# Side-chain swaps in a minibinder against a GAF domain-containing protein

The target is a GAF domain-containing protein from Actinomycetes.

Target sequence: MSGPDTRVTRVFVELADTLVADFDLIDFLHGLAARCVELLAVDAAGLLLADAHGVLNVVAASDEQARLLELLQLQNEEGAAIDCYRLGRPVQCADLSQAPQWPSFSRAAQDAGYQAVVAVPMRLRDDIVGAVNLFAATAGELGEERISVGQALADIATIGILHERTLRRHEVLVEQLQTALTSRITIEQAKGVLAERLGIGVEDAFVALRLYARSHRRRLAEVALSVVERRPEGDDVVAAYLRAH

Starting binder: RIEEAFKDIVELAFSGKLNPESFEEIIKDLTHEEVKELLERFVEYFVKNGEFDKAVQVILLFLIIFS

The predicted pose of the binder on its target:
Amino acid sequence: MSGPDTRVTRVFVELADTLVADFDLIDFLHGLAARCVELLAVDAAGLLLADAHGVLNVVAASDEQARLLELLQLQNEEGAAIDCYRLGRPVQCADLSQAPQWPSFSRAAQDAGYQAVVAVPMRLRDDIVGAVNLFAATAGELGEERISVGQALADIATIGILHERTLRRHEVLVEQLQTALTSRITIEQAKGVLAERLGIGVEDAFVALRLYARSHRRRLAEVALSVVERRPEGDDVVAAYLRAH
Amino acid sequence: RIEEAFKDIVELAFSGKLNPESFEEIIKDLTHEEVKELLERFVEYFVKNGEFDKAVQVILLFLIIFS
């Protein structure tokens, strides 16, 4: 069994195993963004989460270009994920050259090389906690099956966020969302620091940070904090990179 | 056995009666490895049939029991 169903099955089982094991939420969400690209024949993916005030923030992306596009979408308060979050249902535009509802977002997405977008909501019963943006370089509809797989991936992402079994659901959700958003800020700072210290791009810095955290069984945000604060572990991240390169 | 557990859970999923209590009752006598094998079989079955929402439901139940 080597077709698309085999890949979807493998990814879903891997995600389930990750969720049962000791996992880092931010690393999980970044991995999930990469799996969206793998499974859906799209070129990029981004995950956005609402904070306690309902303000969307970028928490994961398949690559740096996608992350920057998502930040621009949020800055302009216009785009597929914003509409998806507000409406609580999937939003698709098969041809961004014909998206008058998003004059700024559609232009920015096309400048980044994307011609189509699908957004699916991250759902918790009747509540929408975020959205997943999927970008394709080629115009065209994603198709009902791929949208259904995308929705399933978004639902798995939501499950990962709610990974606490000992607290009331709303309290757990708010704390997990706030923790994820706070950790993101520290991780972005560490990416910049590491990129500067090593003379590499921020994407390569992020890969280095993730590899170190995974190989030493450490939380990504904790390693990131050590880099930002110049703690010994942060210096070890730099040393590990230099030994491998 | 694993085959009877698989059949029972598939039936419950399609009838809308699959929940943490019924899932745990069916798997209570299975080892950790047996439940993991069942998870893989459920996901494969539901994905192959385009029942992605049911695949997610089984993943959630797996988490509830083993987290």

Every structure here is a prediction, and every statement about binding is inferred from those structures, with nothing measured.

## K36I + L39M + E40D + F52I

The first candidate, K36I + L39M + E40D + F52I, scores far below the starting design and cannot be placed reliably on the target. In the starting design, binder F52 in helix 4 lies against target E145, S148 and V149, while binder E40 in helix 3 rests on target V13. Isoleucine and aspartate may be too short to keep these contacts, although no swap is tested alone.

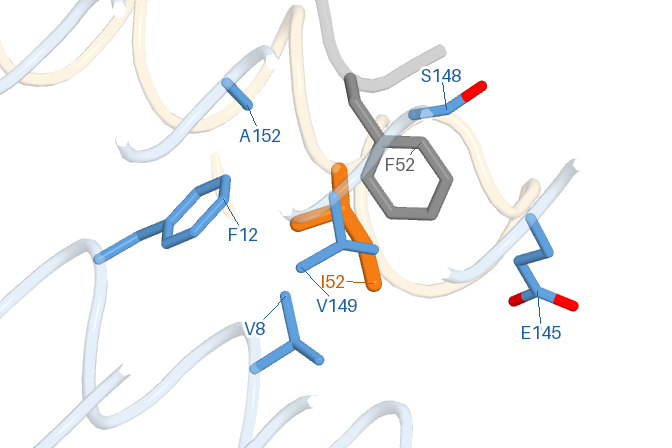
F52I overlaid on the earlier pose near target E145, S148 and V149, with the old side chain gray, the new one orange and target residues blue. Each close-up shows one of several predicted models, with close polar atoms joined by dashes; the text counts only contacts that most of the models share.

## V47E + L60M + I64W + S67H

Predicted affinity decreases sharply with V47E + L60M + I64W + S67H, and no dependable complex emerges. Binder V47 originally sits against target D5, V8 and F12, and binder L60 against target I159. Glutamate at 47 would bring a negative charge beside both nonpolar groups and an aspartate, a plausible source of the loss.

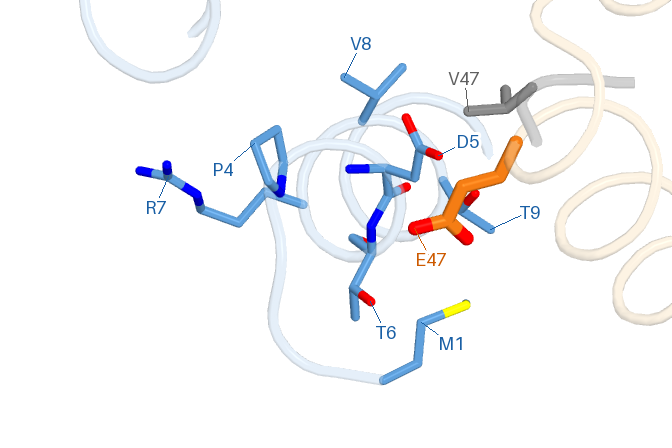
V47E overlaid on the earlier pose near target D5, V8 and T9.

## F52G + F62K

F52G + F62K gives a large predicted loss and an uncertain placement. Glycine removes the ring that meets target V149, while lysine replaces the ring covering target A16 and V20 with a flexible, charged chain. Both probably cost nonpolar packing.

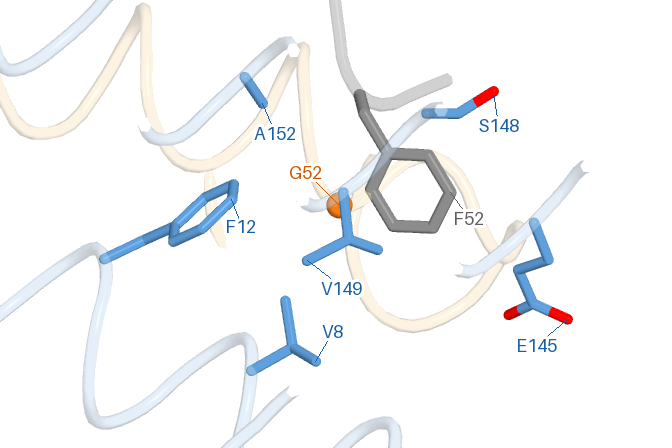
F52G overlaid on the earlier pose near target E145, S148 and V149.

## F52R + F66S + S67T

The candidate with F52R + F66S + S67T is expected to be a much weaker binder, and its position is unresolved. Binder F66 and S67 only graze target V20 and H163 beforehand, so suspicion falls on position 52, where arginine may be a poor substitute for an aromatic ring.

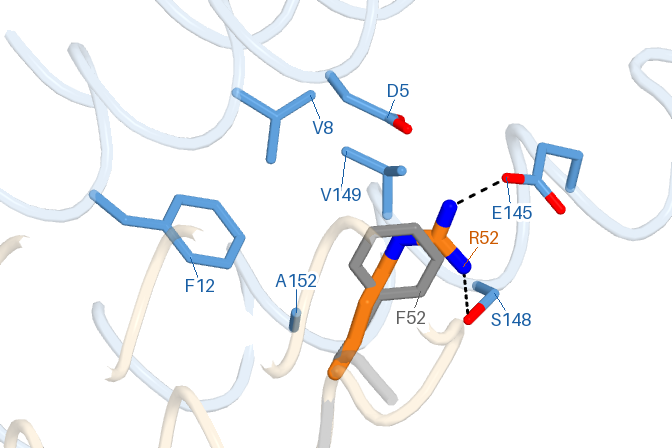
F52R with target F12, E145, S148 and V149.

## E44A + L63Q

With E44A + L63Q, predicted affinity increases, and this candidate becomes the running best. Binder L63 lies against target L19 and V20. Glutamine keeps the L19 contact, reaches target I159 and hydrogen-bonds to target H163, as an amide can with an imidazole. Binder I59 also gains target I156, while position 44 remains marginal, brushing target T9. The new bond may help, but its share of the gain is not isolated.

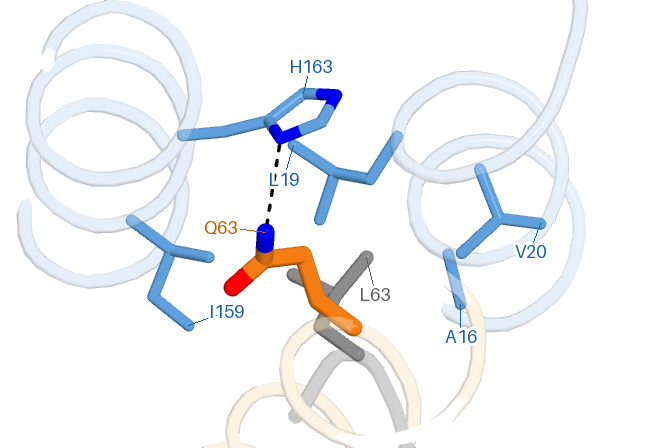
L63Q with target L19, V20, I159 and H163.

## F52N + I59K + F62Y + F66V

F52N + I59K + F62Y + F66V scores far below the running best, with no trustworthy binding geometry. Binder I59 occupies a nonpolar patch of target F12, A16 and I156, where burying a lysine would probably be costly. Binder positions 52 and 66 also lose their rings, the latter from against target V20.

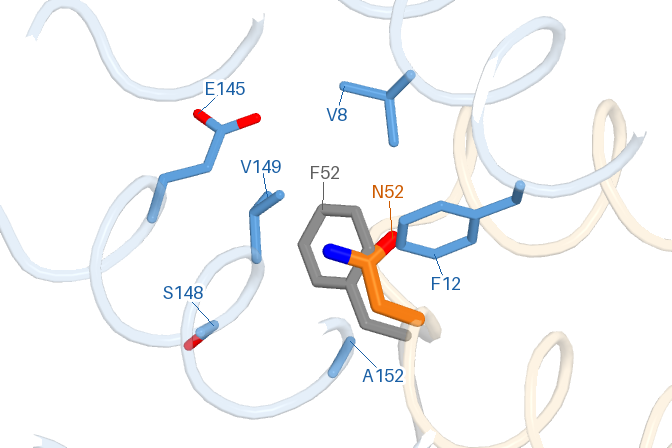
F52N overlaid on the earlier pose near target E145, S148 and V149.

## E40L + V43L + I59R + Q63N

A large predicted loss follows E40L + V43L + I59R + Q63N, and the binder finds no convincing position. Arginine again brings charge to the nonpolar site of binder I59. Leucine may also crowd the place where binder V43 meets target T9, F12 and V13, and asparagine may fall short of target H163.

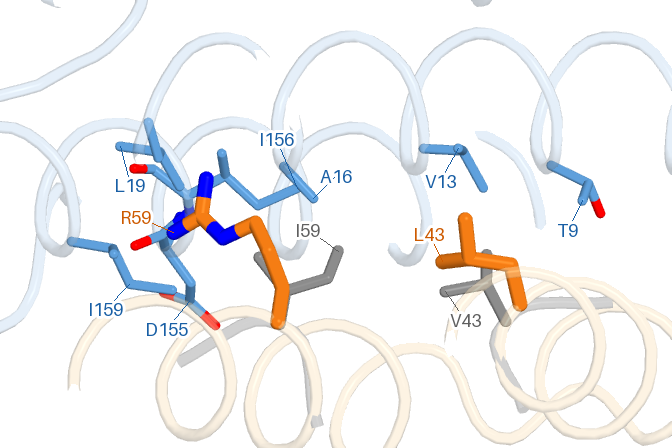
I59R and V43L overlaid on the earlier pose near target V13, A16 and I156.

## K36V + Q63L

Predicted affinity decreases with K36V + Q63L, and the binder shifts on the target. In the running best, binder K36 forms a salt bridge with target D17, whereas valine makes no lasting contact. Leucine at 63 still touches target L19 and H163 but cannot make the hydrogen bond. Either polar loss could contribute.

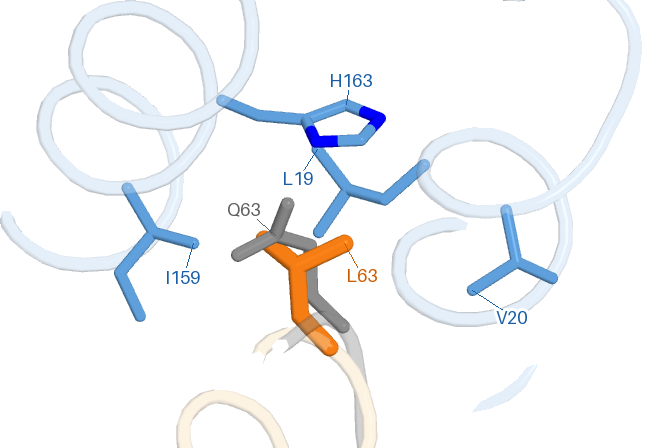
Q63L with target L19, V20, I159 and H163.

## A55K + L60M + F62Y

A55K + L60M + F62Y is expected to make a much weaker binder, and the modelled complex is unreliable. The small binder A55 sits directly against target F12, where a long, charged lysine probably fits badly. The other swaps, facing target I159, A16 and V20, are chemically milder but cannot be cleared of blame.

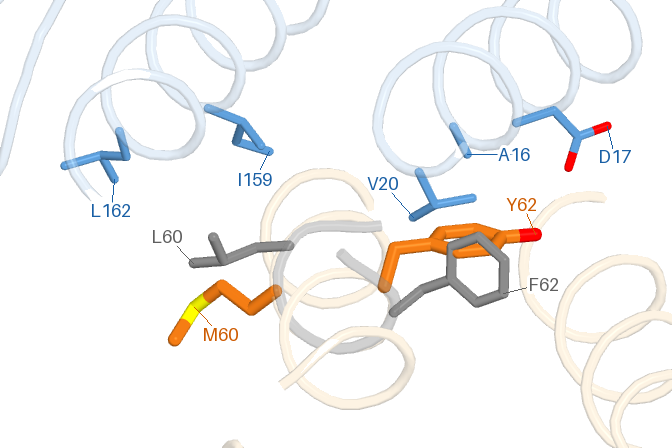
F62Y and L60M overlaid on the earlier pose near target A16, V20 and I159.

## E40K + F52Y + F62H + I64E

E40K + F52Y + F62H + I64E brings a predicted gain, and all four swaps enter the running best. Binder K40 keeps its contact with target V13 and adds a salt bridge to target D17, replacing the one from binder K36. Binder E64 pairs with target R125, where isoleucine had no steady partner.

Binder Y52 preserves the aromatic packing and adds a hydrogen bond to target E145. Binder H62 retains target V20 but gives up A16. Better matching of polar groups is a likely explanation, though the credit cannot be divided.

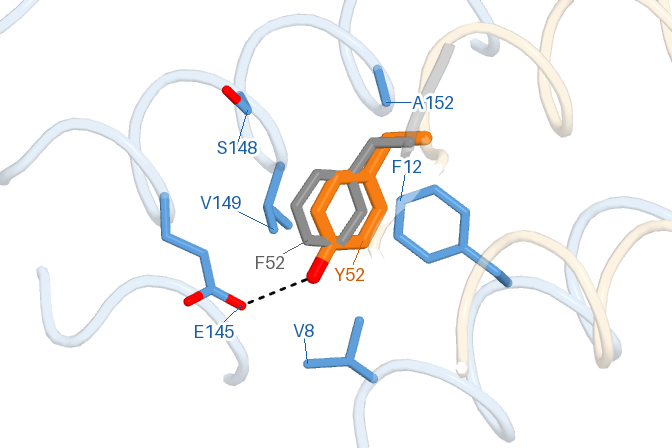
F52Y with target E145, S148 and V149.

## A44S + K48S + L60E + Q63I

The candidate carrying A44S + K48S + L60E + Q63I scores below the running best. Binder E60 forms a salt bridge with target R125, but binder E64 loses its own, so the pairing merely moves. Binder I63 adds contact with target L19 and V20 while forfeiting the hydrogen bond to target H163. Serine at 48 only skims target T9, which the lysine leaned on. The added contacts apparently fail to repay these changes.

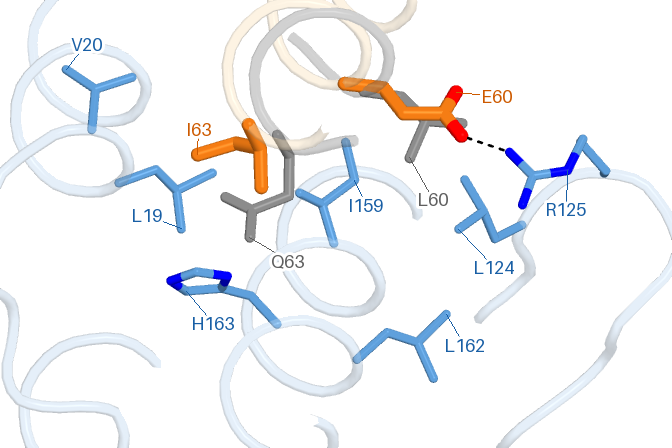
Q63I and L60E with target L19, R125, I159 and H163.

## V47L + V56K + E64W

Predicted affinity falls steeply with V47L + V56K + E64W, leaving no credible arrangement to inspect. Binder V47 fits against target V8, T9 and F12, and binder V56 against target A152 and D155. Larger side chains may overfill these sites, even though the aspartate could in principle attract a lysine. Tryptophan also removes the charge that pairs with target R125.

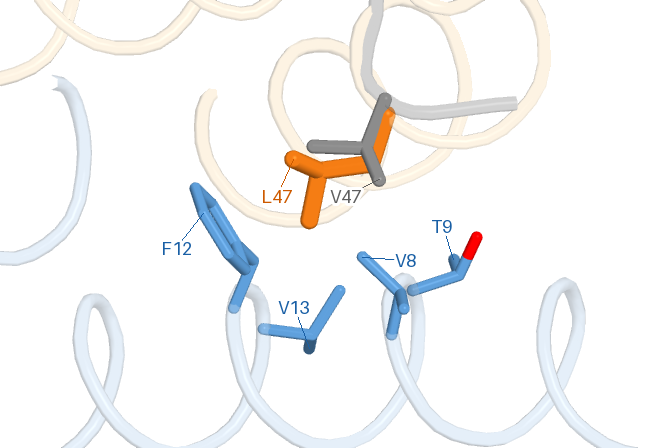
V47L overlaid on the earlier pose near target V8, T9 and F12.

## K40N + V56F + I59M

K40N + V56F + I59M scores far below the running best, and its placement is doubtful. Asparagine cannot keep the salt bridge from binder K40 to target D17. The other swaps stay hydrophobic but change shape against target A152, I156 and I159, so a poorer steric fit may also contribute.

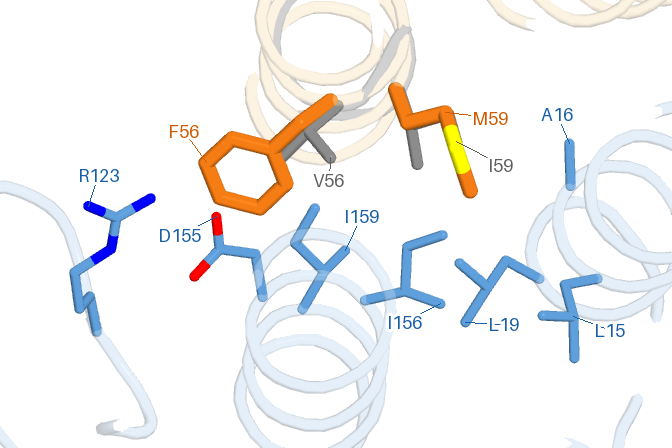
I59M and V56F overlaid on the earlier pose near target A16, D155, I156 and I159.

## K48S + H62Y + Q63V

For K48S + H62Y + Q63V, the predicted loss is large and the binder settles in a shifted position. Binder Y62 gains target A16 and a hydrogen bond to target D17, but binder V63 cannot hydrogen-bond to target H163. Along helix 3, binder positions 36, 40, 43 and 48 lose packing against target V20, D17, F12 and T9, respectively. These losses may outweigh the new contacts made by helix 4.

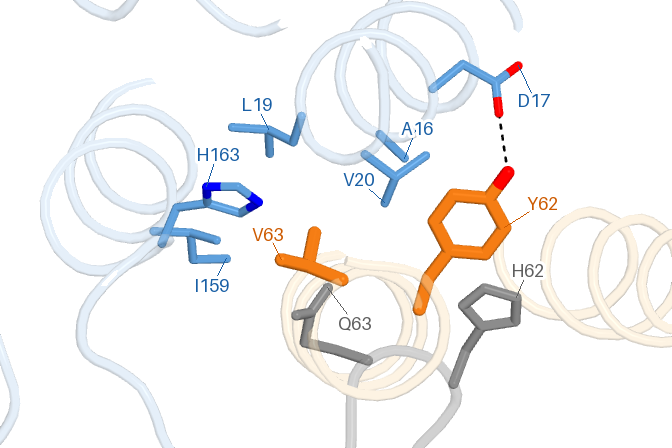
Q63V and H62Y near target D17, V20 and H163, with the old binder overlaid on the new pose.

## K40E + E64L

K40E + E64L is expected to yield a far weaker binder. Glutamate at 40 still rests on target V13, but the salt bridge to target D17 is gone, and the like charges may repel. Leucine at 64 loses target R125 and finds no other partner. The result suggests that at least one of these charged positions matters considerably.

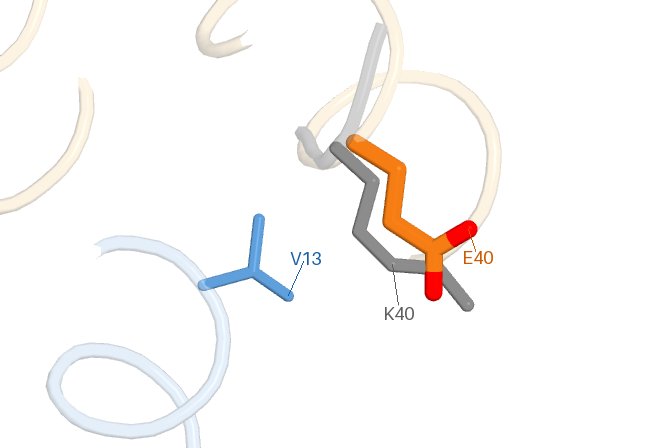
K40E beside target V13, with the old binder overlaid on the new pose.

## H32K + Q63I + E64I

Predicted affinity is essentially unchanged by H32K + Q63I + E64I, so the running best stays. Binder position 32 makes no steady contact either way. Binder I63 meets target L19 instead of bonding to target H163, and binder I64 only brushes target R125. Both polar links therefore seem dispensable here, which points to K40E as the likelier cause of the preceding loss.

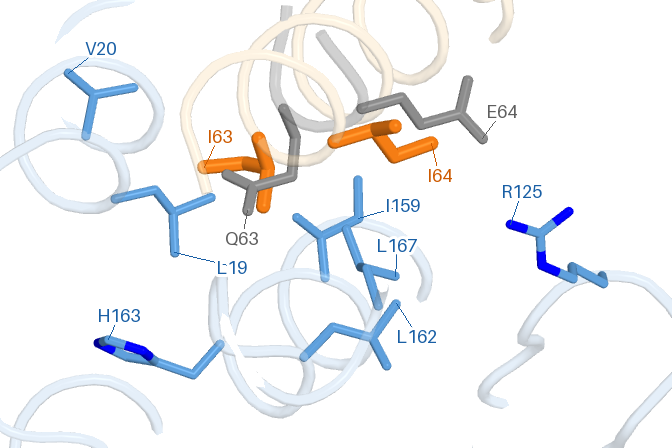
Q63I and E64I with target L19, R125 and H163.

## P20K + K36R + F42A

P20K + K36R + F42A scores above the running best and replaces it. Binder R36 keeps the contact with target V20 and adds a salt bridge to target D17, alongside binder K40. Arginine's long reach and broad guanidinium group suit such a carboxylate. Binder positions 20 and 42 have no persistent target contact before or after, though they could act through the binder's fold.

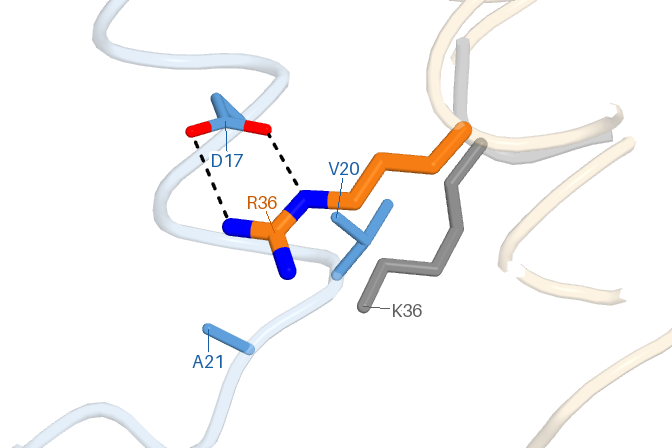
K36R with target D17, V20 and A21.

## V43I + I59D + Q63G

V43I + I59D + Q63G produces a large predicted loss, with no well-defined complex. Aspartate would bury a charge where binder I59 meets target A16, I156 and I159. Glycine removes the side chain that reaches target H163 and may loosen the helix, while isoleucine at 43 adds bulk against target F12, V13 and A16.

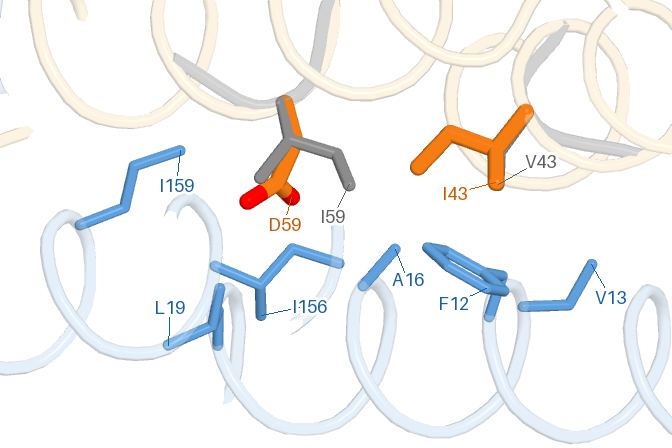
I59D and V43I overlaid on the earlier pose near target F12, A16, I156 and I159.

## The final design and what the predictions favor

The overall best design carries P20K + K36R + E40K + F42A + E44A + F52Y + F62H + L63Q + I64E. It scores far above the start, and its interface is predicted with confidence.

Final sequence: RIEEAFKDIVELAFSGKLNKESFEEIIKDLTHEEVRELLKRAVAYFVKNGEYDKAVQVILLHQEIFS

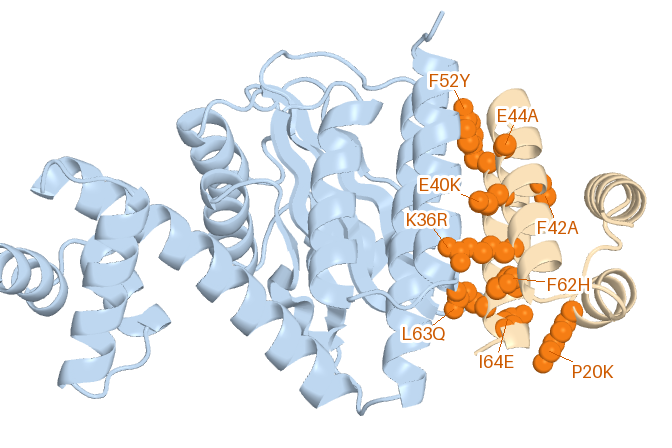
The final complex, with the target pale blue, the binder pale orange and side chains that differ from the start as orange spheres.

The predictions favor a compact nonpolar center on binder helices 3 and 4. Binder V43 and V47 cover the surface around target F12, while binder V56, I59 and L60 cover target A152, I156 and I159. Binder position 52 appears to need an aromatic ring, with tyrosine also able to bond to target E145.

Around this center, they favor complementary charge, most clearly binder R36 and K40 facing target D17. Binder H62 is accommodated against target V20. Binder Q63 and E64 offer suitable partners to target H163 and R125, although one candidate replaces both with isoleucine at no evident cost.

The predictions disfavor candidates that put charge at binder positions 47, 55, 56 or 59, enlarge the central valines, remove the ring at 52 or return an acid to 40. Because every swap comes in combination with others, each of these preferences remains an inference.